# Editing a nanobody against a YhbY family RNA-binding protein

The target was a YhbY family RNA-binding protein from Verrucomicrobiae.

Target sequence: MNGAALGGTELRRLKSLGQHLRPVVFVGKEGLTDAVVATAVQALADHELIKVKLEAWKDRKKELAAQLSERTGSQVVQRVGHVVVLYRGNPDPAKRKLSRTQGGEGRADGAGELSGDRSG

Starting nanobody, numbered sequentially along the chain: QVQLVESGGGLAKPGGSLRLSCVATGTISSINLMGWYRQAPGKDRELVAEISSDGDLIYADSVKGRFTISRDDAKNAVYLQMSDLKSEDTAVYYCNIISIDNSGDPPSIHNYWGQGTRVTVSS

In silico complex, binder last:
């Protein structure tokens, strides 16, 4: 699986957020088609944390979650009922929206001083 | 447009208390997580305490039993009551609020940070 798993505190935080998300990717009877995977990859790139609904795969949810993780380059945050929550942080740490260790969109007012060291 | 207004920082002696407040202004979607992070000089920003919309709590081990987080959803506010302060608590404290907007396609998550309020604990 992934070599660096999310820490326990980070995982709990992501589960809480994922619980309240609306699904955006739907896996039907055809399974993980290339189109479904591409949609998931794009959604992860845009939002880092997404919910996938498994409409027809109740008996294979664990296997499907593992395939989703592998093919999208994401980590499984939660698998409950017919949904899987996936996380993939932006590869650029400075652009990660949900990182606890780096500021993102919500950086403090005033450019640069409190959000990091950008000496010129 | 959302702004976080922090207050309550300042100077304290060891063993003292401070209460930090953070209020979100503007139009904000459903708030899920509210929390406090801190950054001491030369160190990475670290979680202090966080409270979810479901009431789930997380505290850093270093502050358990001394700090209490609470939220007031009617005011879009989060508070940190700090007691038994130690010199190791000296840092800039940042409010963090994460909201979820399920109305879009795809839904969006907004991660807001305050500008920080300084807490100094010294003899």
């Amino acid at each position: 699986m992934n070599g660096a798993a999310l820490g326990g505190t980070e995982l709990r935080r992501l589960k809480s957020l994922g619980q309240h998300l609306r699904p955006v990717v739907f896996v039907g009877k055809e399974g993980l088609t290339d189109a479904v995977v591409a949609t998931a990859v794009q959604a992860l790139a845009d939002h880092e944390l997404i919910k996938v609904k498994l409409e027809a795969w109740k008996d294979r949810k664990k296997e499907l979650a593992a395939q989703l993780s592998e093919r999208t380059g994401s980590q499984v945050v939660q698998r409950v009922g017919h949904v899987v929550v996936l996380y993939r942080g932006n590869p650029d740490p400075a652009k990660r929206k949900l990182s606890r260790t780096q500021g993102g969109e919500g950086r403090a007012d005033g450019a640069g001083e409190l959000s990091g060291d950008r000496s010129g | 447009q959302v702004q976080l207004v922090e207050s309550g920082g300042g100077l304290a002696k060891p063993g003292g208390s401070l209460r930090l407040s953070c209020v979100a202004t503007g139009t904000i979607s459903s708030i899920n997580l509210m929390g406090w992070y801190r950054q001491a000089p030369g160190k990475d920003r670290e979680l202090v305490a966080e409270i979810s919309s479901d009431g789930d709590l997380i505290y850093a081990d270093s502050v358990k039993g001394r700090f209490t987080i609470s939220r007031d959803d009617a005011k879009n506010a989060v508070y940190l009551q700090m007691s038994d302060l130690k010199s190791e608590d000296t840092a800039v404290y940042y409010c963090n609020i994460i909201s979820i907007d399920n109305s879009g396609d795809p839904p969006s998550i907004h991660n807001y940070w305050g500008q920080g309020t300084r807490v100094t604990v010294s003899s």

Every structure and binding outcome described here was computed rather than measured.

## Round 1: I109Y

With I109Y, predicted binding deteriorated relative to the starting design, which remained the baseline. In the binder's CDR3, I109 had rested against target L21, L49 and L98. The variant could not be placed reliably, but tyrosine may have been too bulky or polar for these leucines.

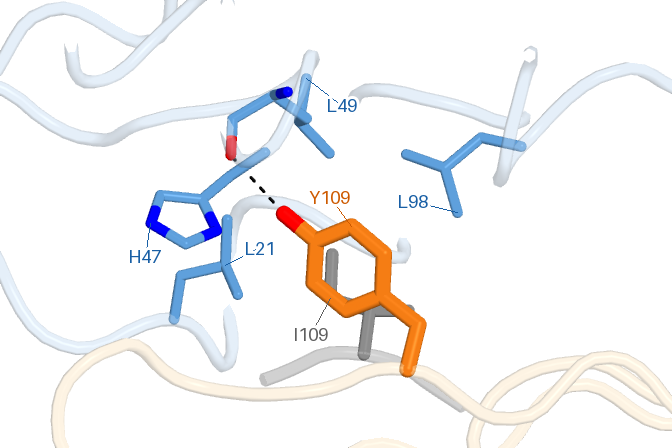
I109Y near target L21, H47, L49 and L98, with the old side chain gray, the new one orange and target residues blue. Dashes in these pictures mark polar contacts in a single prediction; the description keeps to bonds found in a majority of the models.

## Round 2: P106L

Binding was modelled for P106L, which neither helped nor hurt and was not kept. This CDR3 proline had touched target V24 and H47, whereas leucine retained only V24. The binder shifted and gained backbone hydrogen bonds to target R22 and H47, perhaps offsetting its losses.

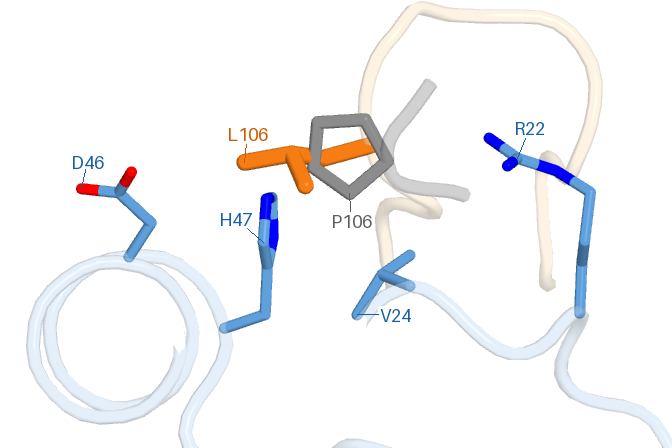
P106L beside target R22, V24, D46 and H47.

## Round 3: E50G

As for E50G, the binder ended up with far worse predicted binding, and the baseline stood. E50 in CDR2 had lain against target R13 and formed salt bridges with R13 and R100. No dependable structure emerged for the variant. Glycine removed charge and bulk together, so this round could not separate their roles.

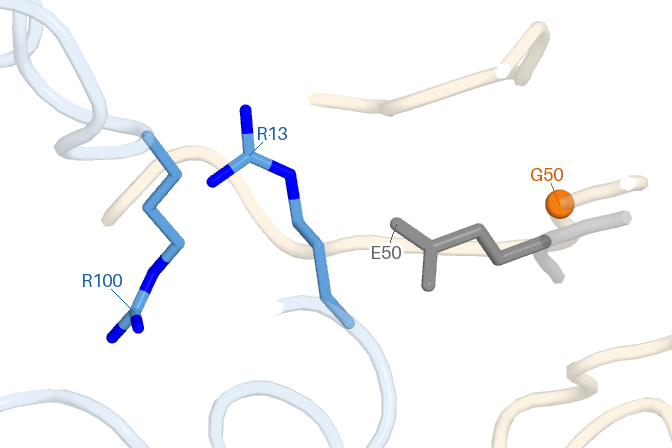
E50G with target R13 and R100.

## Round 4: P107W

Relative to the baseline, P107W made the nanobody a poorer predicted binder and was dropped. The CDR3 proline had contacted target R22 and V24; tryptophan reached L21, V24 and H47. The binder moved, and its N32 lost hold of target S16 and L17, suggesting that the large ring was accommodated at a cost elsewhere.

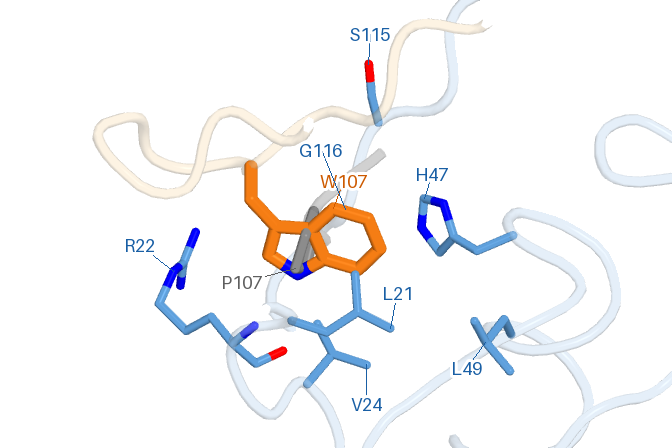
P107W among target L21, R22, V24, H47 and L49.

## Round 5: P107E

The sequence containing P107E was predicted to bind far more tightly and became the baseline. Glutamate traded proline's contacts with target R22 and V24 for packing against H47, without forming a salt bridge.

As the binder resettled, its I31 met target H20, its I100 met L21, and its Y37 hydrogen-bonded to R13, although its N32 again left S16 and L17. The benefit may have come from this rearrangement, once the loop was free of proline's constraint.

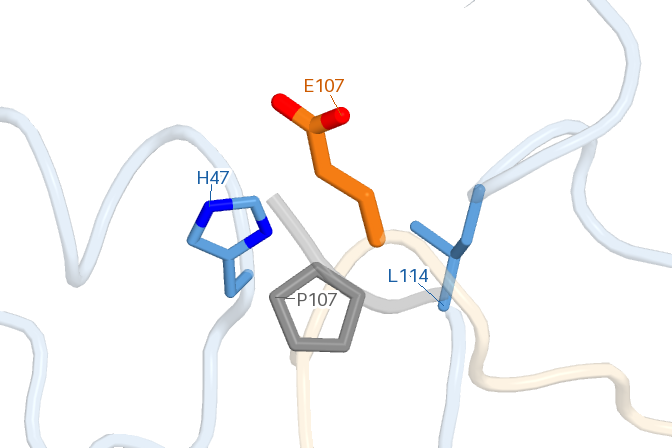
P107E near target H47 and L114, with the old binder laid onto the new pose.

## Round 6: E107Y

With E107Y, computed binding deteriorated sharply, so glutamate stayed. Tyrosine kept the contact with target H47, added L21 and V24, and hydrogen-bonded to the backbone of L49. However, the binder's I31 and Y37 lost their newly gained interactions. Like tryptophan, this aromatic residue seemed to favor local packing over the overall fit.

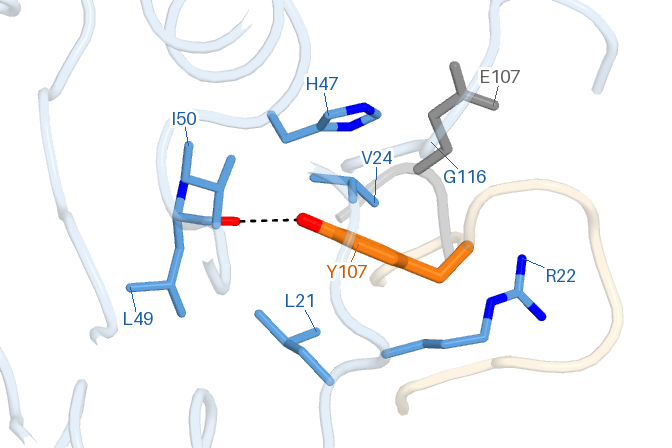
E107Y among target L21, V24, H47 and L49, with the old binder superimposed on the new pose.

## Round 7: D105I

Binding was modelled for D105I, which hurt it greatly and was discarded. D105 in CDR3 had formed a salt bridge with target R22. Isoleucine could only lean against that arginine, and the neighboring binder G104 lost its backbone-to-backbone bond with it. The charge pair probably helped hold the loop in position.

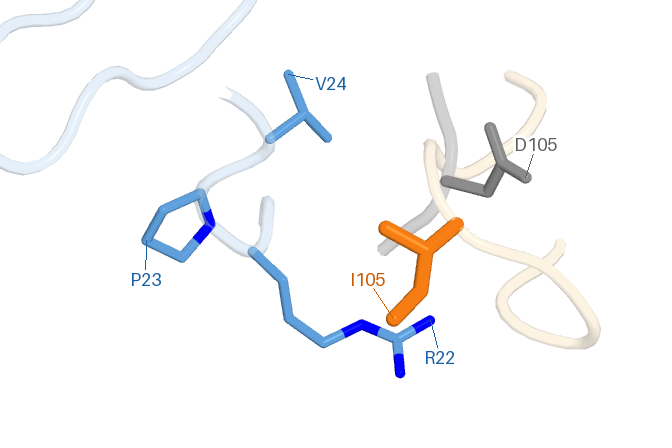
D105I beside target R22, P23 and V24, with the old binder overlaid on the new pose.

## Round 8: G104L

As for G104L, the binder ended up binding far worse in the prediction, and glycine was retained. The backbone of this CDR3 residue had hydrogen-bonded to that of target R22. The variant's placement was uncertain, but glycine can adopt backbone angles unfavorable to leucine, and the loop may have needed them.

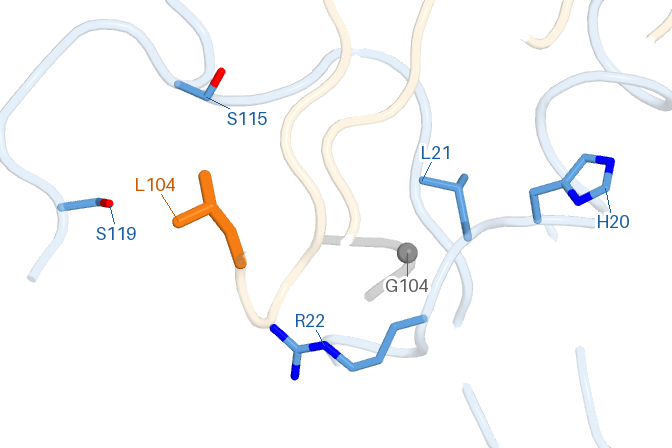
G104L near target H20, L21 and R22, with the variant laid onto the earlier design's pose.

## Round 9: E107N

Relative to the baseline, E107N gave an equivalent predicted binder and was not adopted. Asparagine only grazed target H47, against which glutamate had packed. Neither negative charge nor close contact therefore appeared essential at this position.

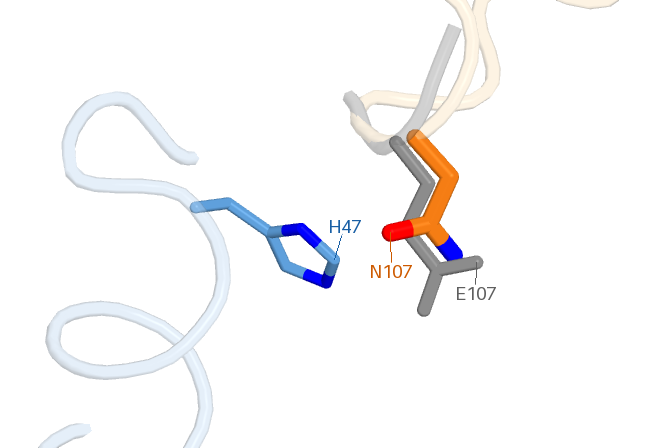
E107N beside target H47, with the old binder superimposed on the new pose.

## Round 10: L33I

The sequence containing L33I bound with essentially unchanged computed tightness, leaving the baseline in place. This CDR1 side chain moved from target S16 to L17, a reasonable partner for isoleucine. Binder E50 also lost its salt bridge to target R13 with no evident net penalty.

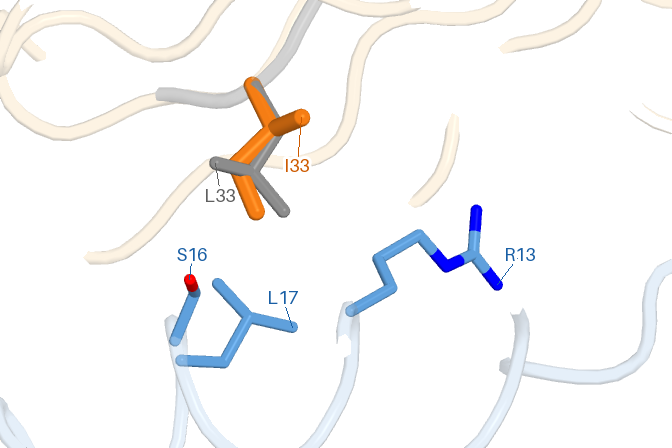
L33I near target R13, S16 and L17, with the old binder overlaid on the new pose.

## Round 11: I109L

With I109L, predicted binding persisted about unchanged, and isoleucine stayed. In this baseline I109 touched target L17, while leucine reached L98 instead. At target H20, binder N32 took over from I31, D54 and I100. Taken with the tyrosine result, this suggested that position 109 suited a medium-sized aliphatic side chain.

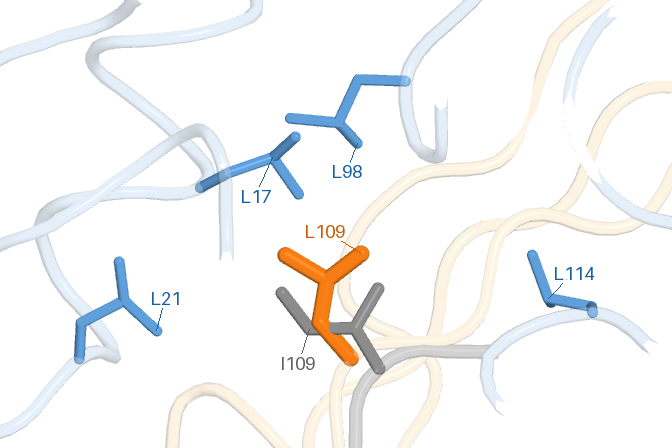
I109L among target L17, L21, L98 and L114.

## Round 12: I100F

Binding was modelled for I100F, which hurt it severely and was rejected. I100 in CDR3 had nestled against target H20 and L21. Phenylalanine met L17 and H20 instead, and binder D54 lost its hydrogen bond to H20. That bond had also vanished harmlessly in round 11, so a poor fit of the ring against the target helix seemed the likelier cause.

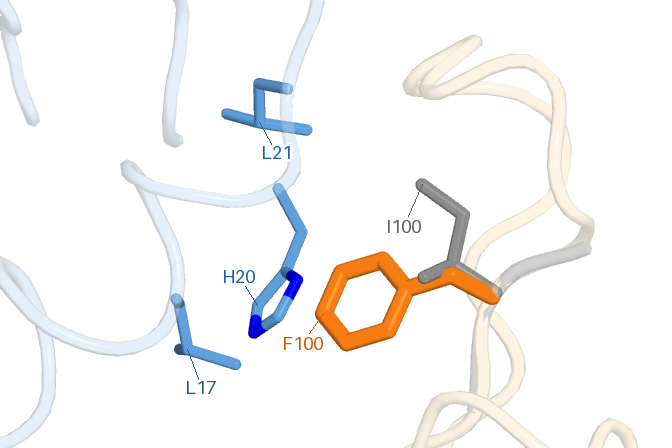
I100F against target L17, H20 and L21, with the old binder laid onto the new pose.

## Round 13: E107Q

As for E107Q, the binder was expected to bind about as well as before, and the baseline stood. Glutamine, similar in shape to glutamate but neutral, preserved the contact with target H47. This reinforced the inference that a flexible, polar residue sufficed here.

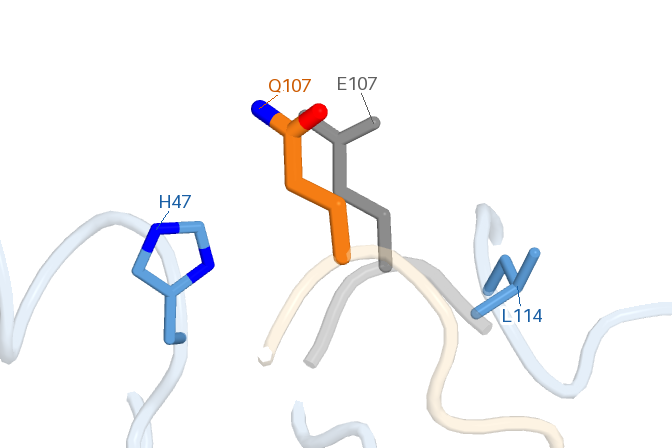
E107Q with target H47 and L114.

## Round 14: N96D

Relative to the baseline, N96D made the nanobody a far poorer predicted binder and was set aside. At the base of CDR3, N96 had hydrogen-bonded to target R13. Aspartate formed salt bridges with R13 and R100, but the binder shifted and its N111 lost a hydrogen bond to the backbone of target K97. These contacts did not readily explain so large a decline; the cost of burying a charge was one possibility.

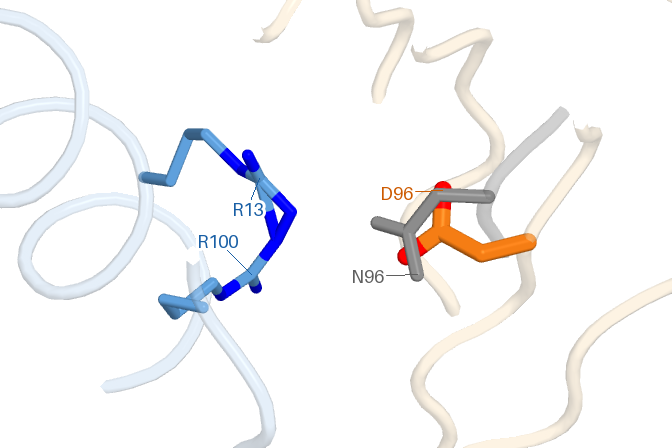
N96D with target R13 and R100.

## Round 15: L33S

The sequence containing L33S was predicted to bind more loosely and was not kept. Leucine had rested on target S16, whereas serine scarcely reached R13, and binder I31 and D54 lost their interactions with target H20. Since isoleucine had been tolerated, nonpolar bulk here probably helped seat CDR1 against the helix.

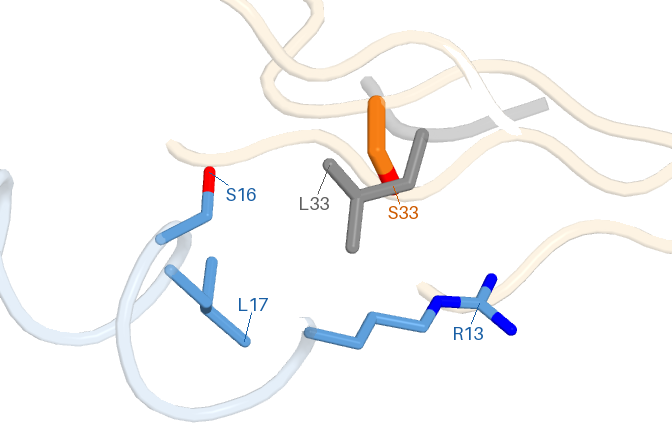
L33S near target R13, S16 and L17.

## Round 16: E50L

With E50L, predicted binding improved, and the edit joined P107E in the baseline. Leucine gave up the salt bridge to target R13 but still packed against it. Binder Y37 gained packing and a hydrogen bond with target E10, and binder N111 bonded to R13. Set beside the glycine result in the starting design, this suggested that bulk against the arginine mattered more than charge.

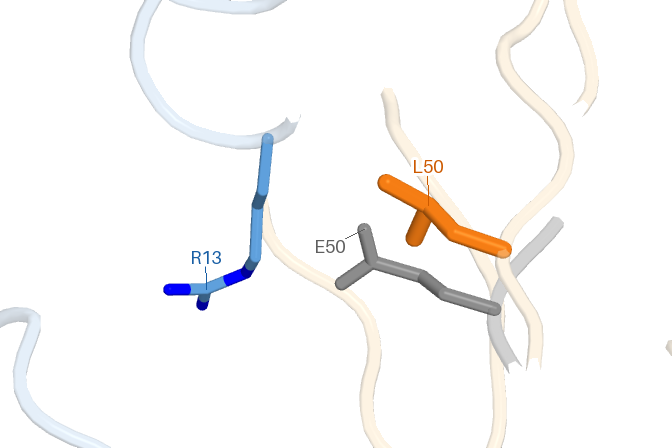
E50L beside target R13.

## Round 17: P106Y

Binding was modelled for P106Y, which hurt it greatly, so proline remained. Binder P106 had fitted against target L21, V24 and H47, and no trustworthy arrangement was found for tyrosine. Leucine had been tolerated in the starting design, so the size or polarity of tyrosine was a plausible cause.

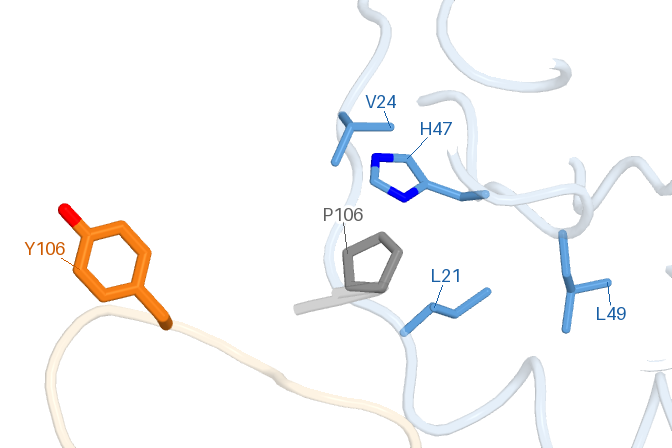
P106Y among target L21, V24, H47 and L49, with the variant laid onto the earlier design's pose.

## The final design and what the target wants

The best design carried E50L + P107E. It was predicted to bind far better than the start, with a confidently modelled interface.

Final sequence: QVQLVESGGGLAKPGGSLRLSCVATGTISSINLMGWYRQAPGKDRELVALISSDGDLIYADSVKGRFTISRDDAKNAVYLQMSDLKSEDTAVYYCNIISIDNSGDPESIHNYWGQGTRVTVSS

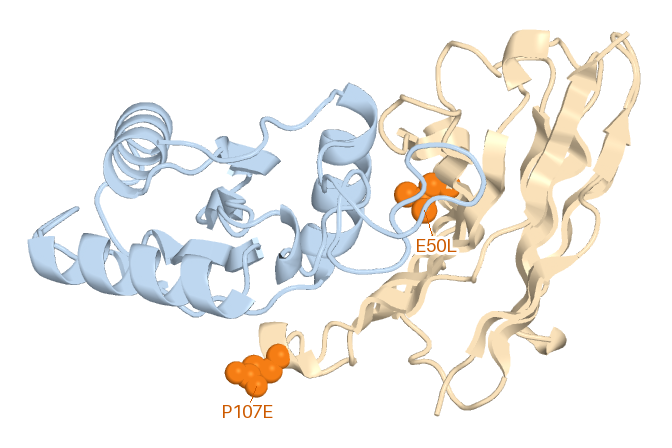
The whole final complex, with the target pale blue, the binder pale orange and the side chains of E50L + P107E as orange spheres.

The predictions favored aliphatic side chains along the target's helical face from T9 to H20, supplied by binder I31, L33, L50, I58, I98, I100 and I109. Around target R13, they favored leucine at binder position 50 and neutral hydrogen-bonding partners at Y37, N96 and N111.

Within CDR3, they favored G104 for its backbone bond to target R22, D105 for its salt bridge to the same arginine, and a compact nonpolar residue at 106 against target L21, V24 and H47. Binder position 107 did best with a polar, nonaromatic residue, whether glutamate, glutamine or asparagine.

The predictions disfavored aromatic rings at binder positions 100, 106, 107 and 109, loss of bulk at 33 or 50, and hydrophobic replacements at 104 or 105. They also disfavored aspartate at 96, even though it paired with the target's arginines.